# A Helix Against a Bacterial Carbonic Anhydrase: Reading a Minibinder Interface Residue by Residue

The target is a carbonic anhydrase from Candidatus Nealsonbacteria bacterium, possibly just one domain of the full protein. Carbonic anhydrases interconvert carbon dioxide and bicarbonate. The binder is a 74-residue minibinder whose two helices carry all the mutations below.

Target sequence: MEHHCKAFILHCMDFRLGKPIKELLERQGALGDCDIVSVAGGVKSLLSPKSSSDRAFILSQIDISVNLHRISEIILSNHTDCGAYGGSSKFDSFKKECEFHASEMKKAKEIILSKYPQLKVKMILGKIFPSGQVQFEEIG

Starting design: GKRKLTLSVKAKGKTQEVEITVDVEADDDISDEAAKKLLLRAAEIWLAERGLEDDFDEETKKQIVQRLFKLLKQ

This is the structural model for those sequences.
């Protein structure tokens, strides 16, 4: 039996994102066709993990998706009010918070493309609102 | 305590009633700068949730914050 899928997503473990991430993947045509890796801080796990072994683990999951599942696309999804980055209070404004996470995803995209230049990389910012609503914006 | 601040702004030819709540301790001696930062965040979040963020440039957002700040000081 063939074990192929279209995509791989790296997103934060934040409990507010469970249903919204599945809905996003469904709208992308990727639900049931995407490897899902959910870790504290999302792309922070690649850029500034607690240890080099944590980064290596995330990269090994991408390796499996590329080599075994033959993915063609990676989705990077950071979100606002992320506890691993200290929450929304660390930023002077909501606009700056969104720009920061966009910049983080761009840095992670460069790391991924340096190793897997054949992959398409999407960057999608999750905006968590006080109502509990989550909206997604594709960056770039 | 919590203050409910309301003002009318115009976006895309329609009047919008911006309504935000800020939580300021009754005895807090919050600086004007800190108050304006809280108001900017609340206003940006209010606009973003309603899909209006792109309808307002930075100068207009500053004007909204200044109006909200005057209301807060009443």
């Amino acid at each position: 039996m063939e074990h192929h899928c279209k995509a791989f997503i790296l997103h934060c473990m934040d409990f507010r994102l469970g249903k919204p991430i599945k809905e996003l993947l469904e709208r992308q045509g990727a639900l049931g066709d995407c490897d899902i890796v959910s870790v504290a801080g999302g792309v922070k796990s690649l850029l500034s993990p607690k240890s080099s072994s944590d980064r290596a683990f995330i990269l090994s999951q991408i390796d499996i998706s590329v080599n075994l599942h033959r993915i063609s696309e990676i989705i990077l999804s950071n979100h606002t009010d992320c506890g691993a980055y200290g929450g929304s209070s660390k930023f002077d404004s909501f606009k700056k918070e969104c720009e920061f996470h966009a910049s983080e995803m761009k840095k992670a995209k460069e790391i991924i493309l340096s190793k897997y230049p054949q992959l398409k990389v999407k960057m999608i910012l999750g905006k968590i609102f006080p109502s509990g609503q989550v909206q997604f914006e594709e960056i770039g | 305590g919590k203050r409910k601040l309301t003002l009318s702004v115009k976006a895309k030819g329609k009047t919008q009633e911006v309504e935000i709540t800020v939580d300021v301790e009754a005895d807090d001696d919050i600086s004007d700068e800190a108050a304006k930062k809280l108001l900017l965040r609340a206003a940006e979040i209010w606009l973003a949730e309603r899909g209006l963020e792109d309808d307002f440039d930075e100068e207009t957002k500053k004007q909204i914050v200044q109006r909200l700040f005057k209301l807060l000081k009443q």

The site on the target is mixed. Helical residues Ser88, Phe94, Lys95 and Glu97 sit near a loop holding Phe91, Asp92 and Ser93. Beside them run strand residues Lys127, Ile128, Phe129, Gln133, Gln135 and Glu137, with Pro130 and Ser131 in a loop. A binder here meets aromatic rings, charges of both signs and exposed backbone.

Every structure and every outcome here is computed; nothing was measured in a laboratory. The starting design has no docked arrangement that the model trusts, so the first mutants are judged with little structural evidence.

## Midway along helix 1: position 48

What happens when the binder's small Ala48, on helix 1, becomes a long, flexible methionine, A48M? The mutant comes out behind in the prediction, and the working design stays as it is. Neither version gives a dependable docking, so no contact explains the drop. The added bulk may be unwelcome, but that is only an inference.

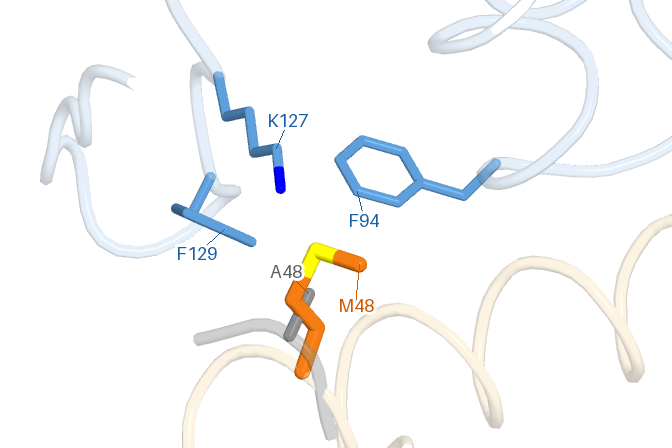
Close-up of A48M, with target residues Phe94, Lys127 and Phe129. Dashes in these pictures mark polar contacts in a single prediction; some don't hold up in repeat predictions, and the text doesn't count them.

Does a long side chain do better at this position if it carries a positive charge, as in A48R? This mutation is predicted to diminish binding, so Ala48 remains. Again the model offers no trustworthy pose before or after. Arginine brings both size and charge, and nothing here separates the two.

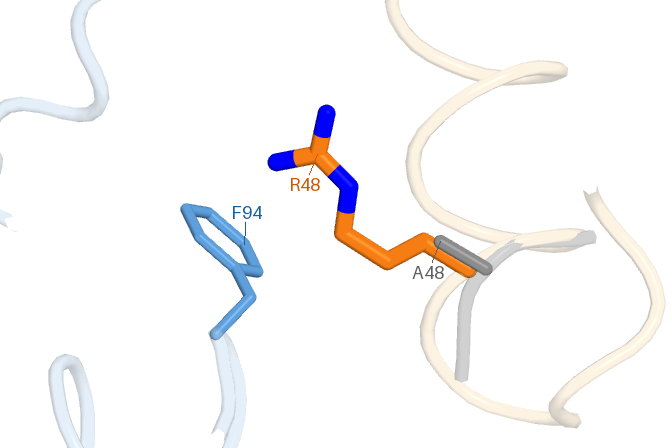
Close-up of A48R, the old binder laid onto the new pose, with target residue Phe94.

And what of a branched, purely hydrophobic side chain, A48L? The leucine mutant also falls behind the working design, which is kept. With no reliable contacts on either side of the comparison, the cause stays open, though extra size is a possible factor.

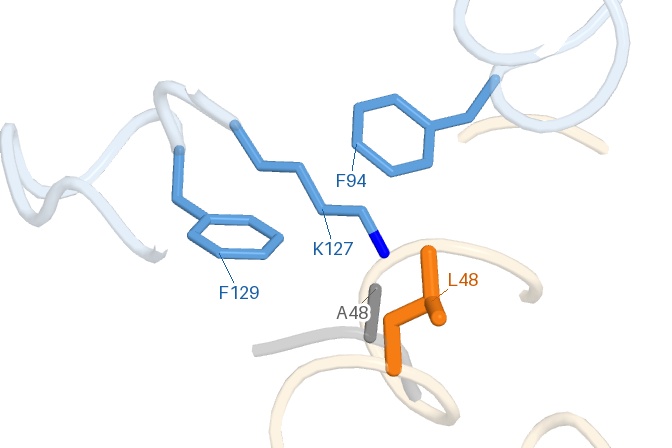
Close-up of A48L, with target residues Phe94, Lys127 and Phe129.

## Along helix 1 and onto helix 2

Can the binder's Glu49, next along helix 1, give up its negative charge while keeping its shape, as in E49Q? The prediction hardly moves, and the glutamate stays. Gln49 is now modelled against the target's Phe129, where the working design had no settled contact. That contact alone evidently brings no predicted gain.

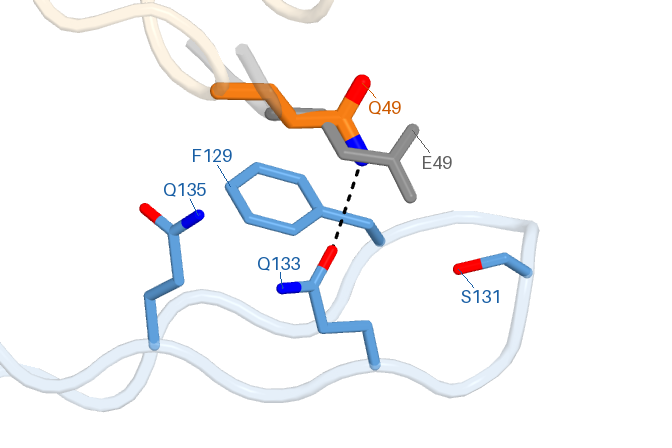
Close-up of E49Q, with target residues Phe129, Ser131, Gln133 and Gln135.

How does the binder respond when Leu40, earlier on helix 1, becomes the more polar, ring-bearing histidine, L40H? It comes out level with the working design, so Leu40 is retained. Neither side chain can be placed with confidence against the target, and the result says little about the chemistry wanted here.

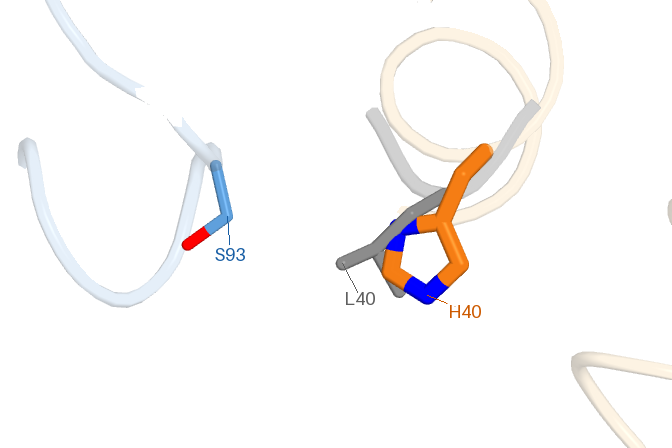
Close-up of L40H, with target residue Ser93.

Would an aromatic ring in place of Glu49, E49F, suit a surface that has aromatic rings of its own? The mutant is predicted to bind less well, and Glu49 stays. No credible pose shows where the ring would go. Phenylalanine does remove both charge and hydrogen-bonding ability from the side chain, which may matter.

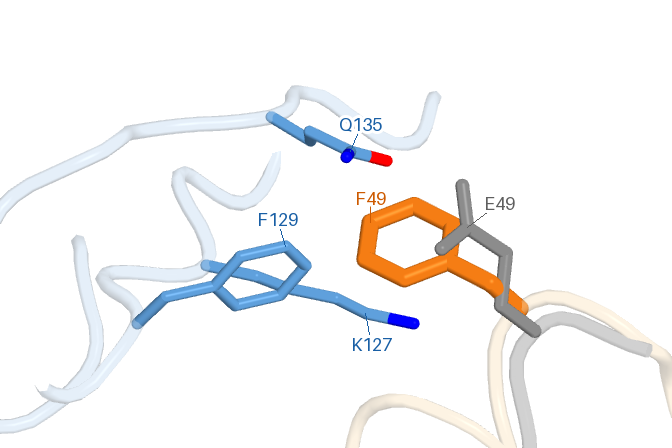
Close-up of E49F, the old binder laid onto the new pose, with target residues Lys127, Phe129 and Gln135.

On helix 2, can Glu58 be shortened without losing its negative charge, E58D? There is no real change in the prediction, and the working design keeps its glutamate. The docking is unsettled in both versions, so whether the shorter acid reaches anything on the target cannot be told.

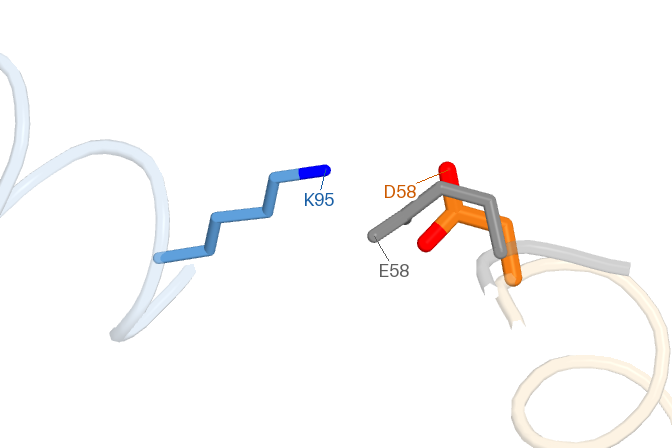
Close-up of E58D, with target residue Lys95.

## The face of helix 1 at position 45

What if Ile45, a hydrophobic residue on helix 1, is replaced by polar glutamine, I45Q? This mutant comes out far ahead in the prediction and becomes the new working design. Ile45 had no dependable placement, whereas Gln45 rests against the target's Phe94 and Pro130. Perhaps a polar side chain suits this partly exposed surface better than a greasy one, though the contacts do not prove it.

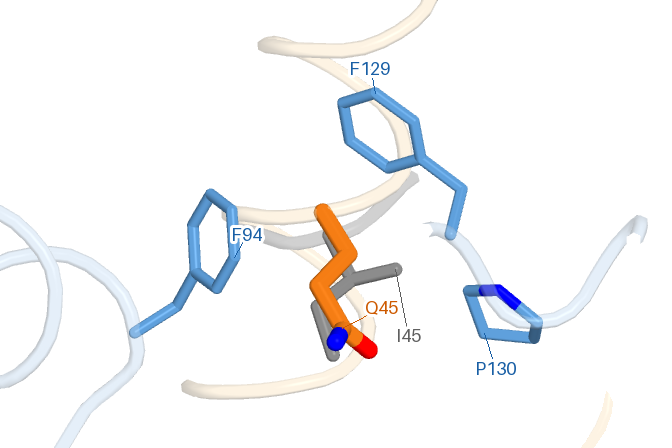
Close-up of I45Q, with target residues Phe94, Phe129 and Pro130.

## From the Asp92 loop to the Phe129 strand

With Gln45 in place, the binder's Lys37 on helix 1 forms a salt bridge with the target's Asp92. Does it matter if that charge disappears, K37L? The mutant scarcely differs in the prediction, and Lys37 is kept. The binder docks differently, however, with Leu37 now against Lys107 and Ile111. Because the whole pose shifts, this is not a clean test of the salt bridge.

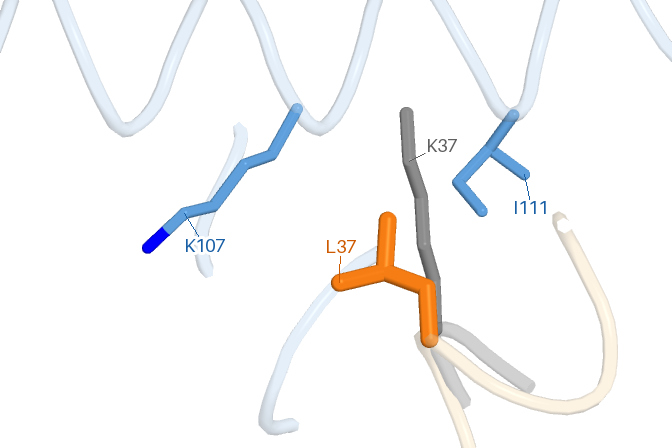
Close-up of K37L, the old binder laid onto the new pose, with target residues Lys107 and Ile111.

E49F was tried on the starting design; how does the same mutation fare now that Gln45 is present? It falls far behind, and Glu49 is retained. In the working design, Glu49 lies against Phe129 and its side chain hydrogen-bonds to Ser131, while its backbone hydrogen-bonds to Gln135. With Phe49, the model loses its settled docking. A likely factor is that phenylalanine's side chain cannot replace the bond to Ser131.

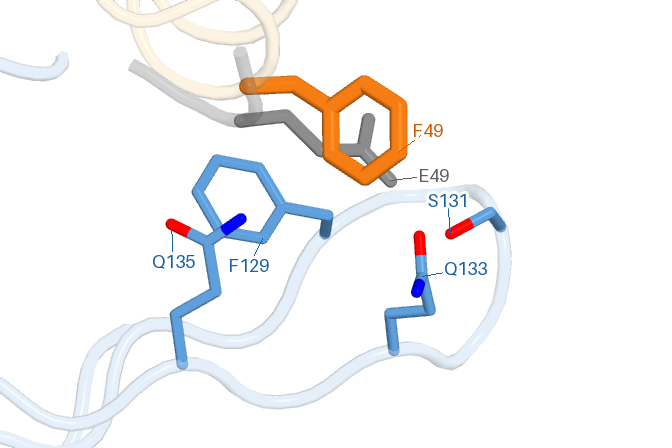
Close-up of E49F in the Gln45 background, with target residues Phe129, Ser131, Gln133 and Gln135.

Back at position 37, can arginine stand in for lysine and keep the positive charge, K37R? The two come out about even, and the lysine stays. Lys37 has its salt bridge to Asp92, while Arg37 makes only glancing contact with that residue. The predicted binding seems not to lean heavily on this pairing.

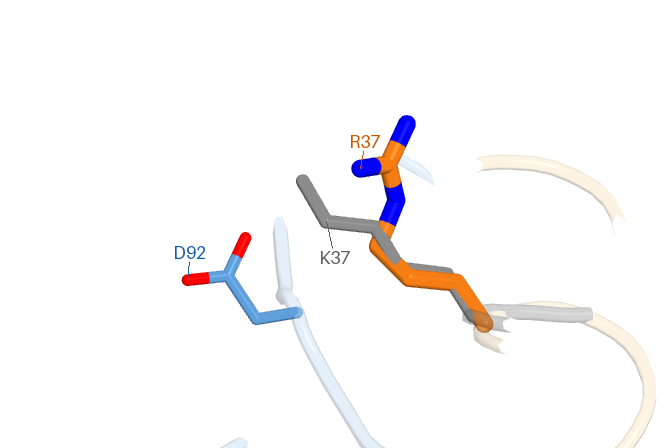
Close-up of K37R, with target residue Asp92.

Could position 49 work with its charge reversed, E49K? The mutant is predicted to diminish binding, so Glu49 remains. Lys49 still touches Phe129 and keeps the backbone bond to Gln135, but its side chain bonds to Gln133 instead of Ser131. Elsewhere, Lys37 now rests against Asp92 and Gln45 gains contact with Phe129. Against that, the binder's Lys61 sits near the target's Lys95, and Arg41 loses a hydrogen bond to the backbone of Phe91. The two like charges, which repel, may contribute to the loss.

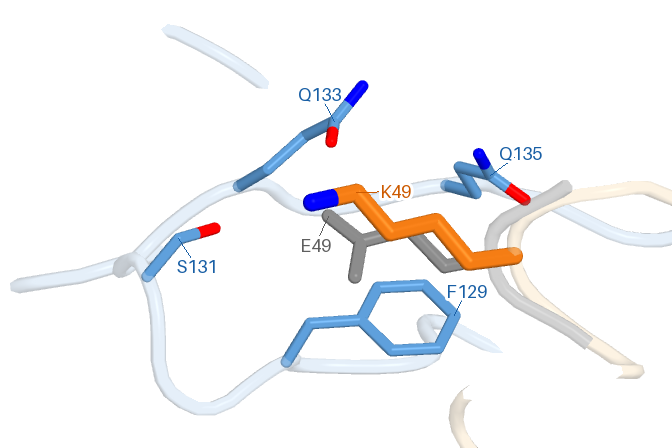
Close-up of E49K, with target residues Phe129, Ser131, Gln133 and Gln135.

Is a ring acceptable at this position if it carries a hydroxyl group, E49Y? It comes out far behind, and the working design is unchanged. The contacts of Glu49 with Phe129, Ser131 and Gln135 give way to a docking the model cannot fix. Tyrosine can hydrogen-bond, so lacking that ability cannot be the whole story; the bulky ring or the missing negative charge may be involved.

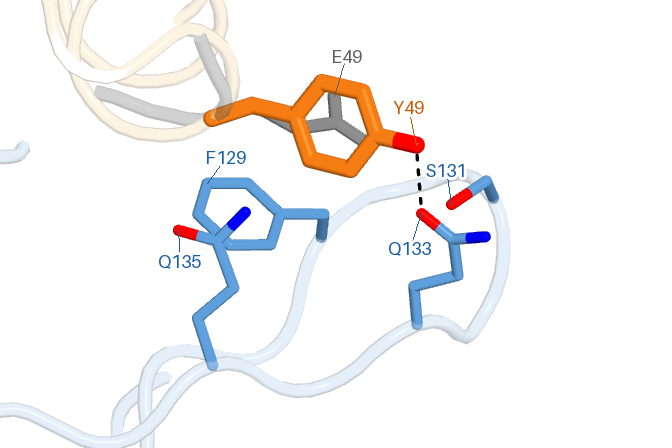
Close-up of E49Y, with target residues Phe129, Ser131, Gln133 and Gln135.

## Between Phe94 and Lys127: positions 48 and 44

In the working design, Ala48 touches the target's Phe129. What does a single added hydroxyl do there, A48S? The mutation is predicted to boost binding, and Ser48 is carried forward. It keeps the contact with Phe129, adds one with Phe94 and hydrogen-bonds to Lys127. That new polar contact, gained with very little extra bulk, plausibly accounts for the improvement.

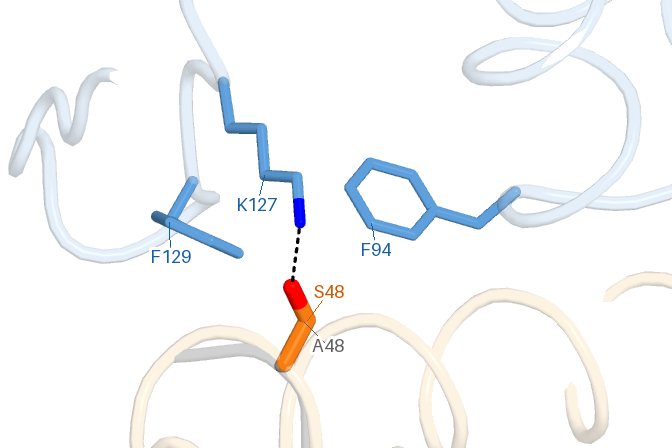
Close-up of A48S, with target residues Phe94, Lys127 and Phe129.

One turn earlier on helix 1, Glu44 lies against Phe94, and its side chain hydrogen-bonds to the backbone of Phe94 and Lys95. Can arginine take over, E44R? The mutant lands far behind, and Glu44 stays. No reliable pose survives the change. Placing a positive charge where the target already offers Lys95 is a probable source of trouble.

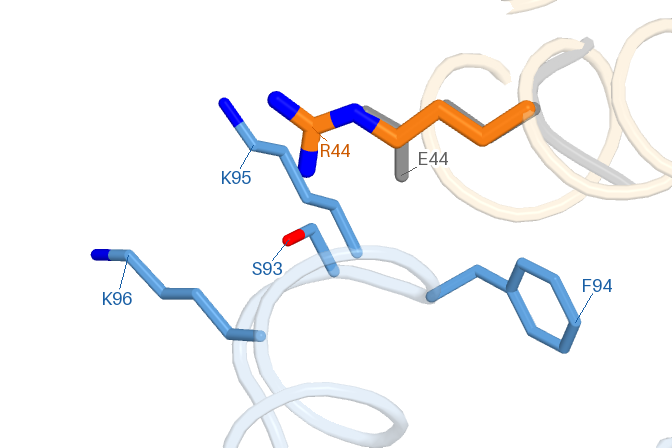
Close-up of E44R, the variant laid onto the earlier design's pose, with target residues Ser93, Phe94, Lys95 and Lys96.

Is it the compact size of Ser48 that counts, or its hydroxyl? S48V offers a small, hydrophobic alternative. It comes out behind in the prediction, and Ser48 is kept. Val48 still touches Phe94, Phe129 and Lys127, but cannot make the side-chain hydrogen bond to Lys127. The binder's Glu53 also loses its salt bridge with Lys127, while moving out of its uneasy closeness to Glu137. The lost polar contacts with Lys127 probably outweigh that relief.

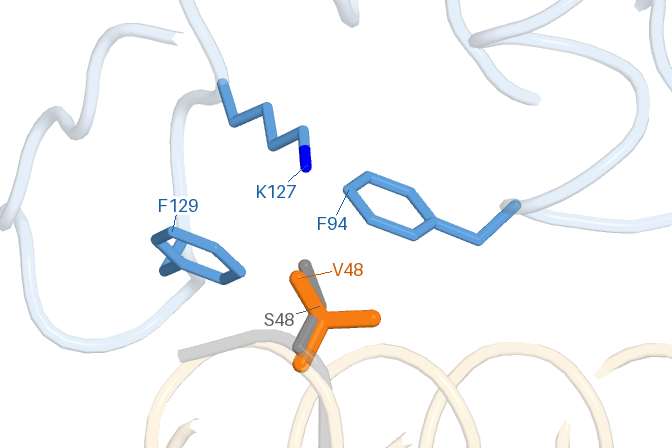
Close-up of S48V, with target residues Phe94, Lys127 and Phe129.

## Helix 2 at position 62

What follows when Lys62, on helix 2, is cut back to alanine, K62A? The mutant comes out ahead, and Ala62 joins the working design. Neither residue holds a lasting contact with the target, so the interface does not explain the gain. Losing a positive charge may matter indirectly, but that remains a guess.

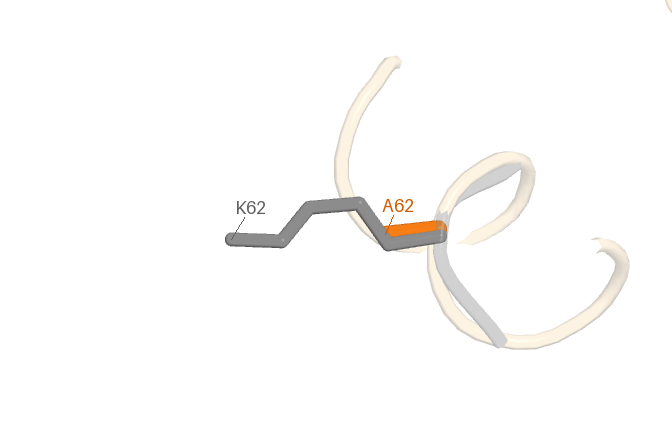
Close-up of K62A, where no target residue is close enough to be drawn.

## The loop from Phe91 to Ser93: position 41

The binder's Arg41, on helix 1, has many partners. Its side chain hydrogen-bonds to the backbone of Ser88, Phe91 and Ser93, lies against Ser88 and Phe94, and forms a salt bridge with Glu97. Can a shorter polar residue manage the same job, R41N? The prediction drops sharply, and Arg41 stays. Asn41 keeps only a side-chain bond to the backbone of Phe94, while Lys37 gains contact with Asp92. Asparagine is shorter and uncharged, which fits the loss of the salt bridge and most of the bonds.

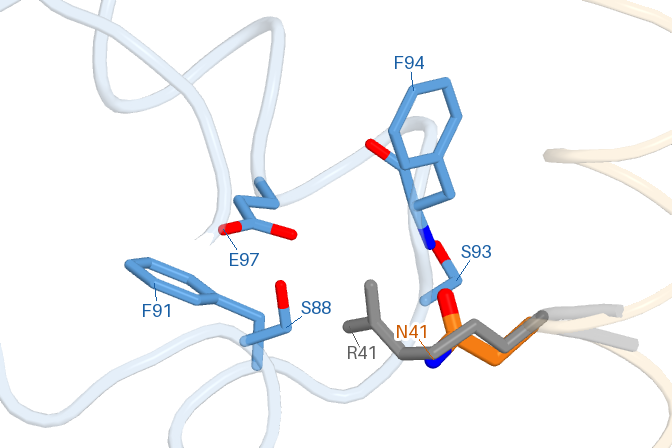
Close-up of R41N, with target residues Ser88, Phe91, Ser93, Phe94 and Glu97.

What if the same position turns small and hydrophobic, R41V? This mutant, too, is predicted to bind far less well, leaving the working design unchanged. Val41 rests against Ser93 and makes none of arginine's hydrogen bonds or its salt bridge. Glu53 no longer crowds Glu137, but that does not rescue the prediction. Valine's lack of charge and polarity is the simplest explanation.

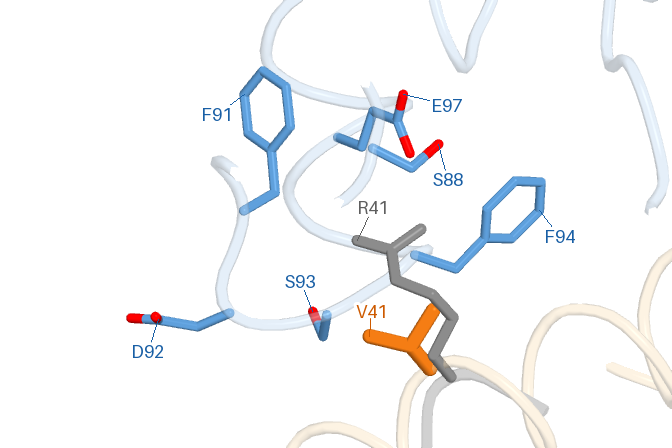
Close-up of R41V, with target residues Ser88, Phe91, Asp92, Ser93, Phe94 and Glu97.

The best design overall therefore carries I45Q, A48S and K62A, and is predicted to be far better than the start, with a confident modelled interface.

Final design: GKRKLTLSVKAKGKTQEVEITVDVEADDDISDEAAKKLLLRAAEQWLSERGLEDDFDEETKAQIVQRLFKLLKQ

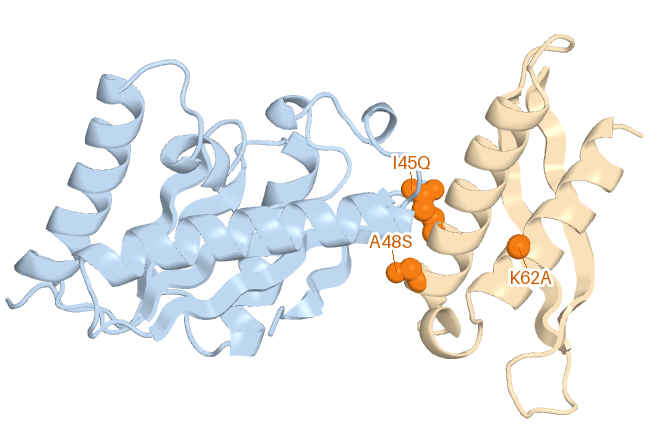
The whole final complex, target in pale blue and binder in pale orange, with the side chains that differ from the start as orange spheres.

## What this target wants from a binder

The predictions favor a helix that meets the target with polar and charged side chains around its aromatic residues. Position 41 wants a long, positively charged arginine that can reach Glu97 and the backbone from Ser88 to Ser93; both shorter, uncharged replacements fare much worse. Position 44 favors glutamate beside Phe94 and Lys95, and a positive charge there is best avoided, though arginine is the only alternative tried.

Position 48 calls for something small that can hydrogen-bond to Lys127. Serine does best; valine falls short, as do methionine, leucine and arginine, although those three were tested before the docking settled. Position 49 favors glutamate near Phe129 and Ser131. Aromatic rings and lysine are predicted to hurt, while glutamine made no difference in the starting design.

At position 45, polar glutamine is strongly favored over isoleucine. Position 37 is more forgiving, with leucine and arginine both about level with lysine. Alanine helps at position 62 for reasons the contacts do not reveal.

Some contacts remain untested. Leu40 touches Ser93 and Glu58 pairs with Lys95 in the final model, but their mutants were judged only in the unsettled starting design. Glu53 pairs with Lys127 yet sits close to Glu137, a mixed position that was never mutated.